The site on this GYD domain-containing protein from Pseudomonadota mixes oily and charged side chains on one helical surface. Methionine, isoleucine and phenylalanine sit among lysines and glutamates, so a binder must cover the nonpolar groups without leaving the charges stripped of water and unpaired. Nothing here is measured in a lab: every structure and every outcome is a computational prediction.

Target sequence: MSYVTVSNWNLESWDDSMLGIAQDKFVPMIQALGATTVSMVRTGDLSMMVVTHYPDGETAKIAAEKISEIRSEAAAEFSMSLVSVQAGEVLASG

Starting nanobody: QVQLQESGGGLVQAGGSLRLSCAASGSDFIFYSLGWYRQAPGKEREFVAGITAFDKIKYADSVKGRFTISRDNAKNTVYLQMNSLKPEDTAVYYCAVRLLSRGGINLGDESDWNYWGQGTQVTVSS

Numbering runs sequentially along each chain, not by an antibody scheme. Edits are always in the binder, and each variant is compared with the parent sequence, the best design up to that point.

## Variant 1: A53L+G103R

Ala53 in CDR2 only grazes target Lys25 and Met29, while the backbone of Gly103 in CDR3 hydrogen-bonds to target Ser72. The pair of edits is predicted to strengthen binding and is carried into the parent sequence. Leu53 packs against target Met29 and Glu73, Arg103 makes little contact, and binder Asp28 gains a salt bridge to target Lys66. Leucine plausibly fills space that alanine leaves open, though neither edit is tested alone.

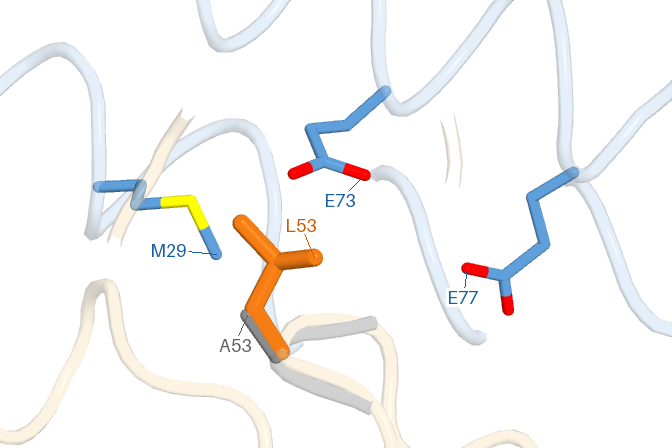
A53L beside target Met29, Glu73 and Glu77, with the old side chain gray, the new one orange and target residues blue. Dashes in these pictures mark polar contacts in a single prediction; the discussion ignores those that don't recur across predictions.

## Variant 2: L53A+L99G+G104P

Leu53 rests on target Met29 and Glu73. In CDR3, Leu99 brushes target Glu73, and Gly104 brushes Glu73 and Ala76. Predicted binding is reduced. Pro104 gains packing on target Ala76, but Ala53 gives up leucine's contacts, and the binder's Asp28 salt bridge disappears. The smaller residue at 53 may be responsible, as may a loop loosened by Gly99.

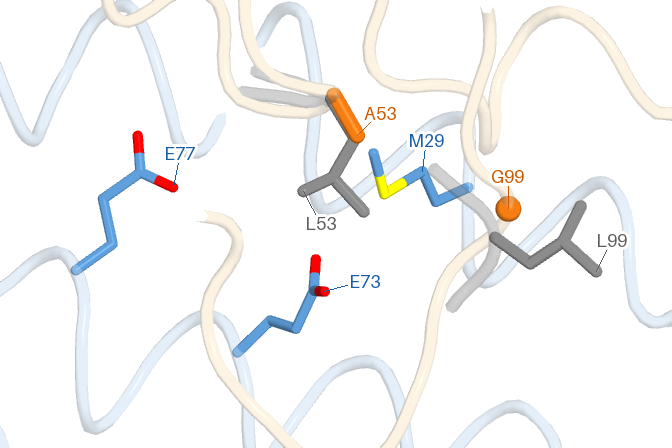
L53A and L99G with target Met29, Glu73 and Glu77.

## Variant 3: F31W+D55S

Phe31 in CDR1 covers target Met29, Leu33 and Ile70, and Asp55 in CDR2 forms a salt bridge with target Lys25. This variant is expected to be a much weaker binder. Trp31 keeps those contacts and reaches target Lys66, which loses its pairing with binder Asp28. Ser55 offers target Lys25 only a neutral hydrogen bond. Losing both lysine pairings at once is a possible cause.

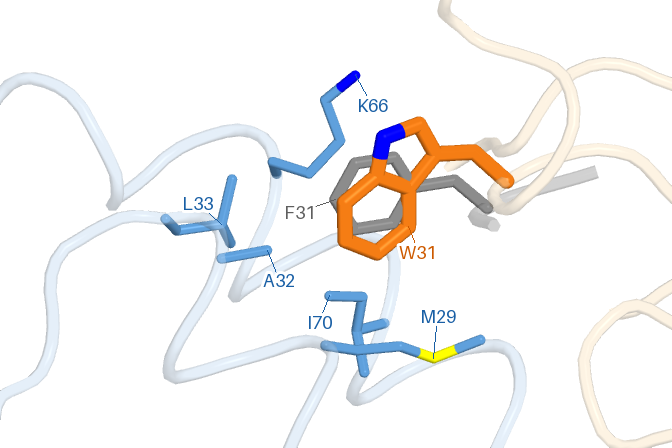
F31W among target Met29, Ala32, Leu33, Lys66 and Ile70.

## Variant 4: D55I+L99P

Asp55 pairs with target Lys25, and Leu99 lies at the fringe of target Glu73. Predicted binding is essentially unchanged, so the parent sequence stays. Ile55 packs on target Ile21 and Phe78 and makes a backbone hydrogen bond to Glu77, while Pro99 has no lasting contact. Nonpolar packing seems able to make up for the salt bridge here.

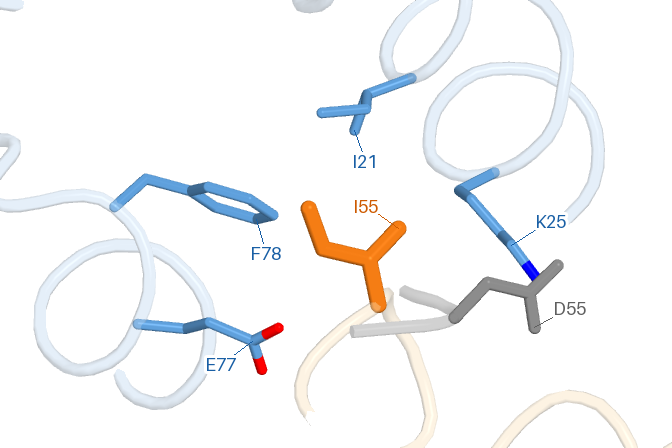
D55I with target Ile21, Lys25, Glu77 and Phe78.

## Variant 5: T52I+L100D

Thr52 in CDR2 hydrogen-bonds to target Glu77, and Leu100 in CDR3 lies across target Lys66, Glu69 and Ile70. The edits are predicted to destabilize the complex severely. No reliable binding arrangement emerges, so explanations rest on chemistry alone. Isoleucine lacks threonine's hydroxyl, and aspartate would bring negative charge to a partly nonpolar spot next to a glutamate.

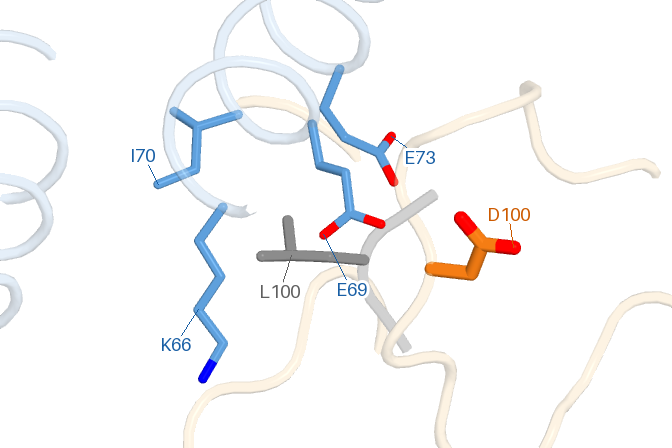
L100D laid onto the parent sequence's pose, with target Lys66, Glu69, Ile70 and Glu73.

## Variant 6: K56N+S101N+R102G

Lys56 in CDR2 leans on target Glu77. In CDR3, Ser101 skims target Glu69, Ser72 and Glu73, while Arg102 forms a salt bridge with Glu65 and a hydrogen bond with Ser68. Predicted binding is improved, and all three edits join the parent sequence.

Asn56 hydrogen-bonds to target Glu77, and the backbones of Asn101 and Gly102 both hydrogen-bond to target Glu73. Binder Phe54 also regains packing on target Ile70. Glycine may let the loop settle where its backbone amides can serve the carboxylate, a gain that, with the other edits, appears to outweigh the lost salt bridge.

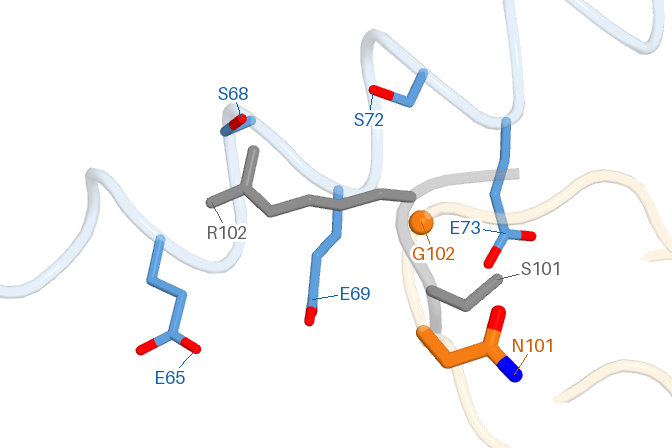
R102G and S101N with target Glu65, Ser68, Glu69, Ser72 and Glu73.

## Variant 7: G104P+G108D

In CDR3, Gly104 barely reaches target Ala76, and Gly108 has no stable contact. The combination is predicted to stabilize the complex and becomes the parent sequence. Pro104 packs on target Ala76, while Asp108 stays off the interface. Proline may add both nonpolar contact and loop stiffness. It does not ensure a gain, as variant 2 shows, and an indirect effect of Asp108 remains possible.

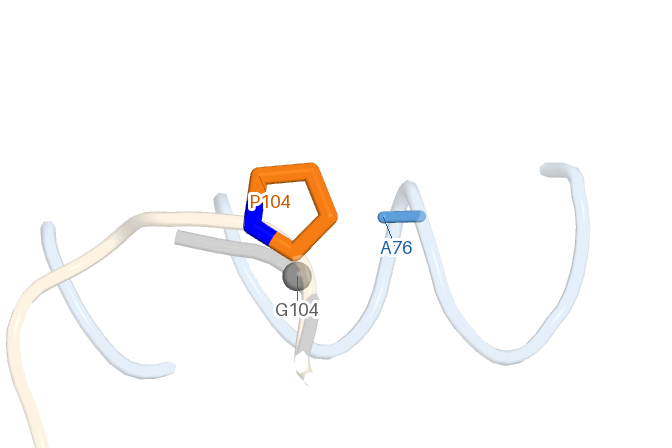
G104P next to target Ala76.

## Variant 8: D55V+P104G

Asp55 pairs with target Lys25, and Pro104 sits on target Ala76. Predicted binding is sharply reduced. Val55 still touches the lysine but cannot balance its charge, and it lacks the packing on target Ile21 and Phe78 that isoleucine finds. Gly104 largely lets go of target Ala76. Both losses probably contribute.

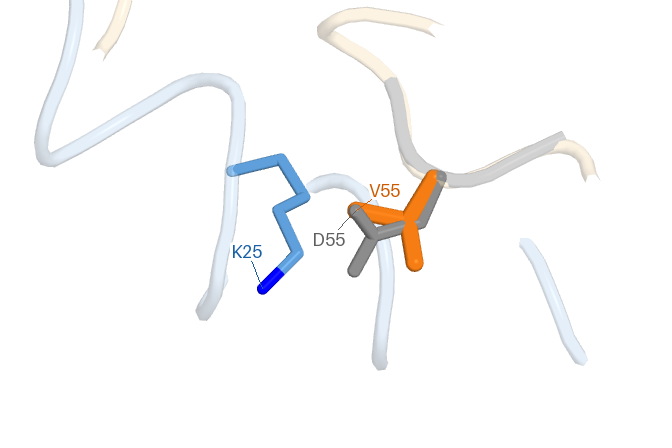
D55V next to target Lys25.

## Variant 9: D55S+L100M

Asp55 holds its salt bridge to target Lys25, and Leu100 now spans target Lys66, Glu69, Ile70 and Glu73. These edits are predicted to weaken binding. Ser55 hydrogen-bonds to the lysine, and Met100 keeps leucine's contacts except for target Glu73. Each substitute seems a little less suited to its place, though their shares cannot be separated.

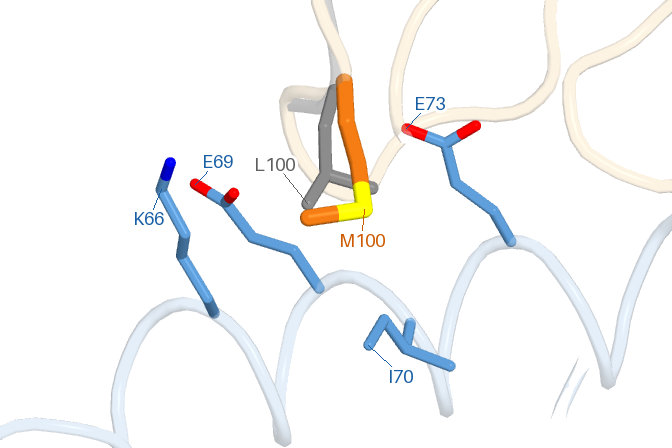
L100M with target Lys66, Glu69, Ile70 and Glu73.

## Variant 10: F54H+N56Q

Phe54 in CDR2 nestles among target Phe26, Met29, Ile70, Glu73, Ala74, Glu77 and Phe78, and Asn56 hydrogen-bonds to Glu77. A much weaker binder is expected, with no dependable model of the complex. Histidine is probably too polar for this largely oily pocket, and the longer glutamine may misplace its amide.

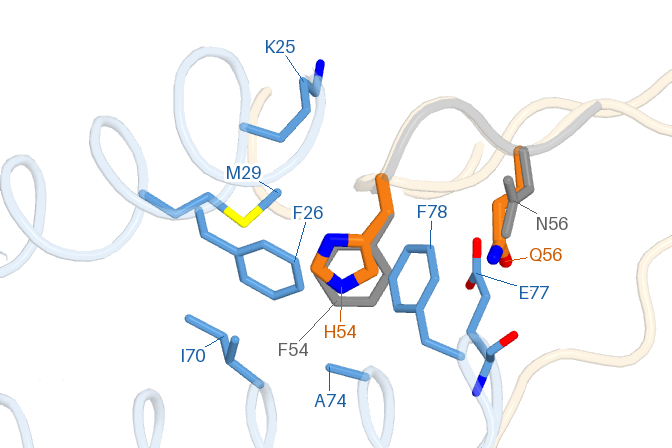
F54H and N56Q laid onto the parent sequence's pose, with target Lys25, Phe26, Met29, Ile70, Ala74, Glu77 and Phe78.

## Variant 11: F54M+L100G

Phe54 occupies the pocket, and Leu100 covers the neighboring stretch around target Ile70. Together the edits are predicted to weaken binding greatly, and the binder's placement is again uncertain. Methionine is nonpolar but has no flat, rigid ring, and glycine removes the side chain at 100 entirely. Either could undermine the nonpolar center of the interface.

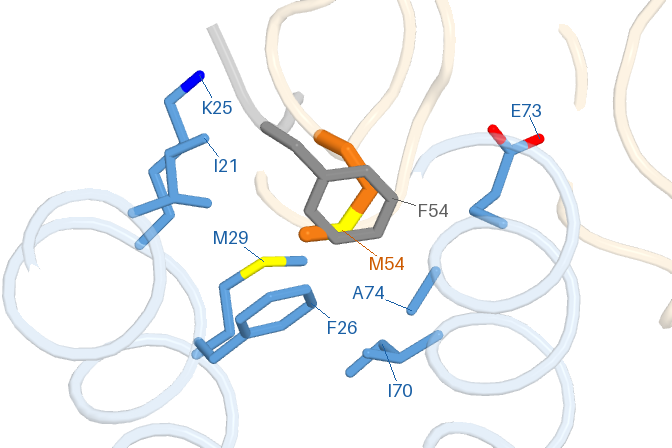
F54M with target Ile21, Lys25, Phe26, Met29, Ile70, Glu73 and Ala74.

## Variant 12: F54Y+G102H

Phe54 sits against target Phe26, Phe78 and their neighbors, while the Gly102 backbone bonds to target Glu73. Predicted binding is greatly reduced, and no trustworthy pose results. Tyrosine keeps the ring but might bury a hydroxyl without a partner. Histidine could also disturb the CDR3 turn, so the loss cannot be pinned on position 54.

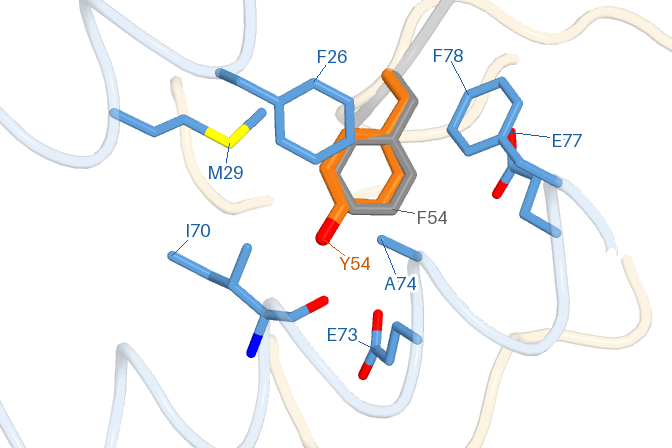
F54Y laid onto the parent sequence's pose, with target Phe26, Met29, Ile70, Glu73, Ala74, Glu77 and Phe78.

## Variant 13: D28Q+N56K+L100W

Asp28 in CDR1 pairs with target Lys66, Asn56 bonds to target Glu77, and Leu100 packs around target Ile70. The complex is predicted to be strongly destabilized, and the binder shifts position. Gln28 loses contact, Lys56 pairs with target Glu73, and Trp100 reaches target Leu33 while hydrogen-bonding to Lys66 and Glu69. Binder Phe31 comes off target Leu33 and Ile70, suggesting that the bulky tryptophan makes its contacts at a neighbor's expense.

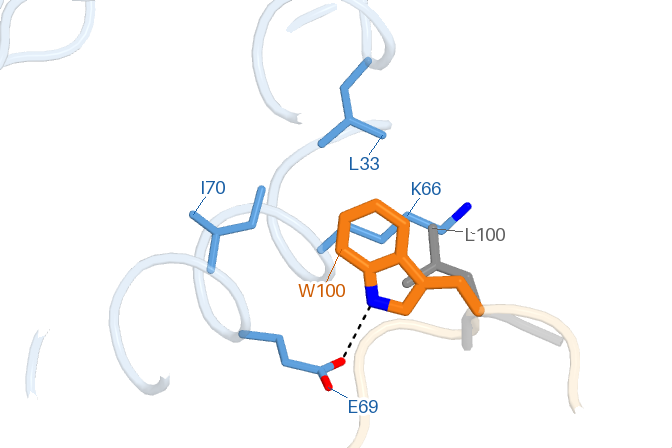
L100W with target Leu33, Lys66, Glu69 and Ile70, the old binder laid onto the new pose.

## Variant 14: G102S+R103G+W113Y

Gly102 bonds through its backbone to target Glu73, Arg103 only grazes that residue, and Trp113 in CDR3 makes no lasting contact. This variant is expected to bind far more weakly. The Ser102 backbone bonds to target Ser72 instead, and binder Phe54 and Leu100 both leave target Ile70. Even a small side chain at 102 may reshape the loop. Gly103 and Tyr113 change no contacts of their own, so any part they play is unexplained.

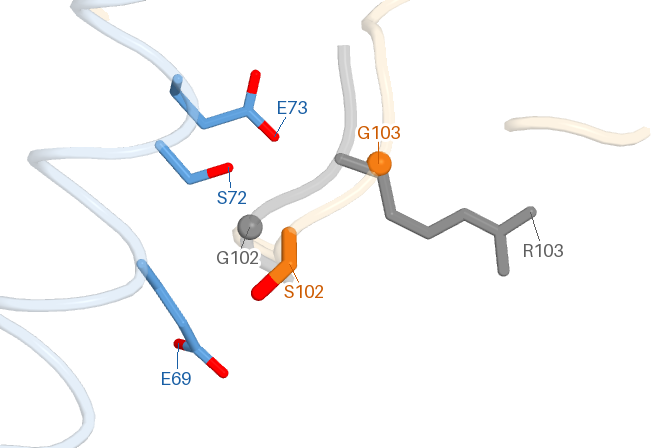
G102S and R103G with target Glu69, Ser72 and Glu73.

## Variant 15: I30D+N56L+G102M

Ile30 in CDR1 packs on target Met29, while Asn56 and Gly102 hydrogen-bond to target Glu77 and Glu73, respectively. Predicted binding falls steeply. Asp30 hardly meets the methionine, and Leu56 touches target Glu77 without bonding to it. Met102 packs on target Ser68 and Glu69, its backbone turns to Ser72, and binder Arg98 loses its salt bridge with target Glu73. The added packing likely cannot repay the loss of these polar partners.

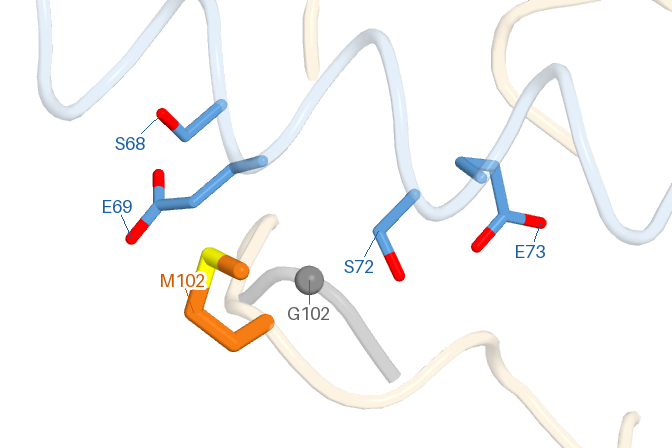
G102M with target Ser68, Glu69, Ser72 and Glu73.

## Variant 16: G102R+P104G

Gly102 bonds to target Glu73, and Pro104 rests on target Ala76. Returning both to their starting residues is predicted to weaken binding substantially. Arg102 recovers its links to target Glu65 and Ser68, but its backbone bonds to Ser72. Binder Asn101 also releases target Glu73, and Gly104 scarcely reaches Ala76. As with serine and methionine, a side chain at 102 seems to steer the backbone away from the glutamate.

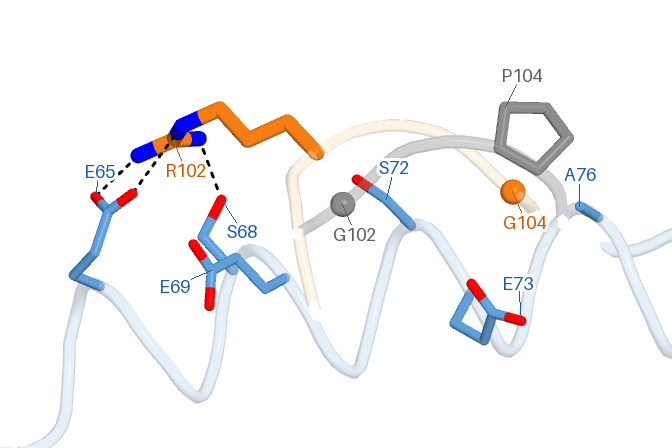
G102R and P104G with target Glu65, Ser68, Glu69, Ser72, Glu73 and Ala76.

## Variant 17: F31L+T52M

Phe31 covers target Met29, Leu33 and Ile70, and Thr52 hydrogen-bonds to target Glu77. The result is expected to be a far weaker binder. Leu31 trades target Ile70 for Ala32, Met52 has no stable contact, and binder Arg98, Leu100 and Asn101 all lose their hold on target Glu73. The smaller residue at 31 and the missing hydroxyl at 52 may unseat the binder enough to affect CDR3.

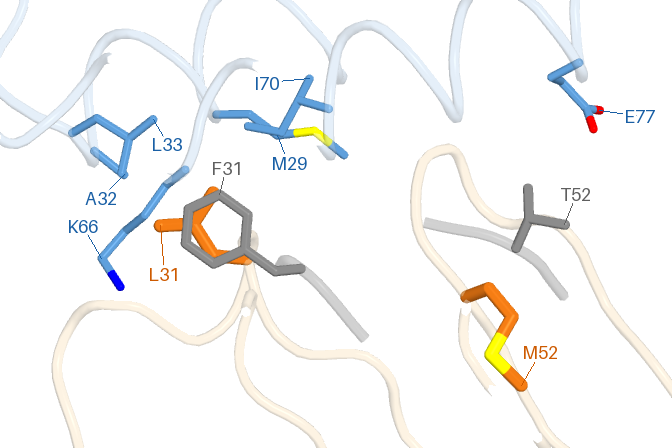
F31L and T52M with target Met29, Ala32, Leu33, Lys66, Ile70 and Glu77.

## What the target asks of a binder

The best design overall is variant 7, which carries A53L+K56N+S101N+R102G+G103R+G104P+G108D. Its interface is modelled with confidence, and its predicted binding is far stronger than that of the starting nanobody.

Final sequence: QVQLQESGGGLVQAGGSLRLSCAASGSDFIFYSLGWYRQAPGKEREFVAGITLFDNIKYADSVKGRFTISRDNAKNTVYLQMNSLKPEDTAVYYCAVRLLNGRPINLDDESDWNYWGQGTQVTVSS

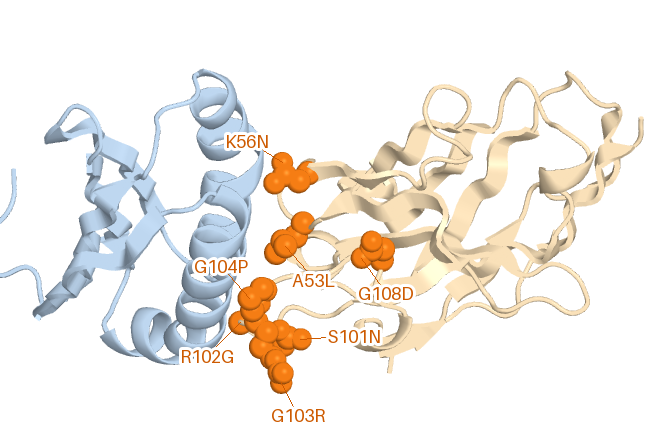
The final complex, with the target pale blue, the binder pale orange and side chains that differ from the start as orange spheres.

Because the edits come in groups, preferences at single positions are inferences. The predictions favor a nonpolar center, with binder Phe54 in the pocket lined by target Phe26, Met29, Ile70 and Phe78. Binder Ile30, Phe31 and Leu53 cover target Met29, Leu100 lies over Ile70, and Pro104 meets Ala76.

Around that center, they favor a partner for each nearby charge. Target Glu77 takes short hydrogen-bond donors, binder Thr52 and Asn56. Target Glu73 takes binder Arg98 and the backbone at 101 and 102, with glycine preferred at 102. Target Lys66 and Lys25 pair with binder Asp28 and Asp55, although isoleucine at 55 appears tolerated when it finds packing of its own.

The predictions argue against replacing Phe54 even with similar residues, markedly resizing 31 or 100, putting an acid at 30 or 100, or making 52 or 56 nonpolar. They also disfavor a side chain at 102, even one that adds a salt bridge, since the backbone bond to target Glu73 appears to be worth more.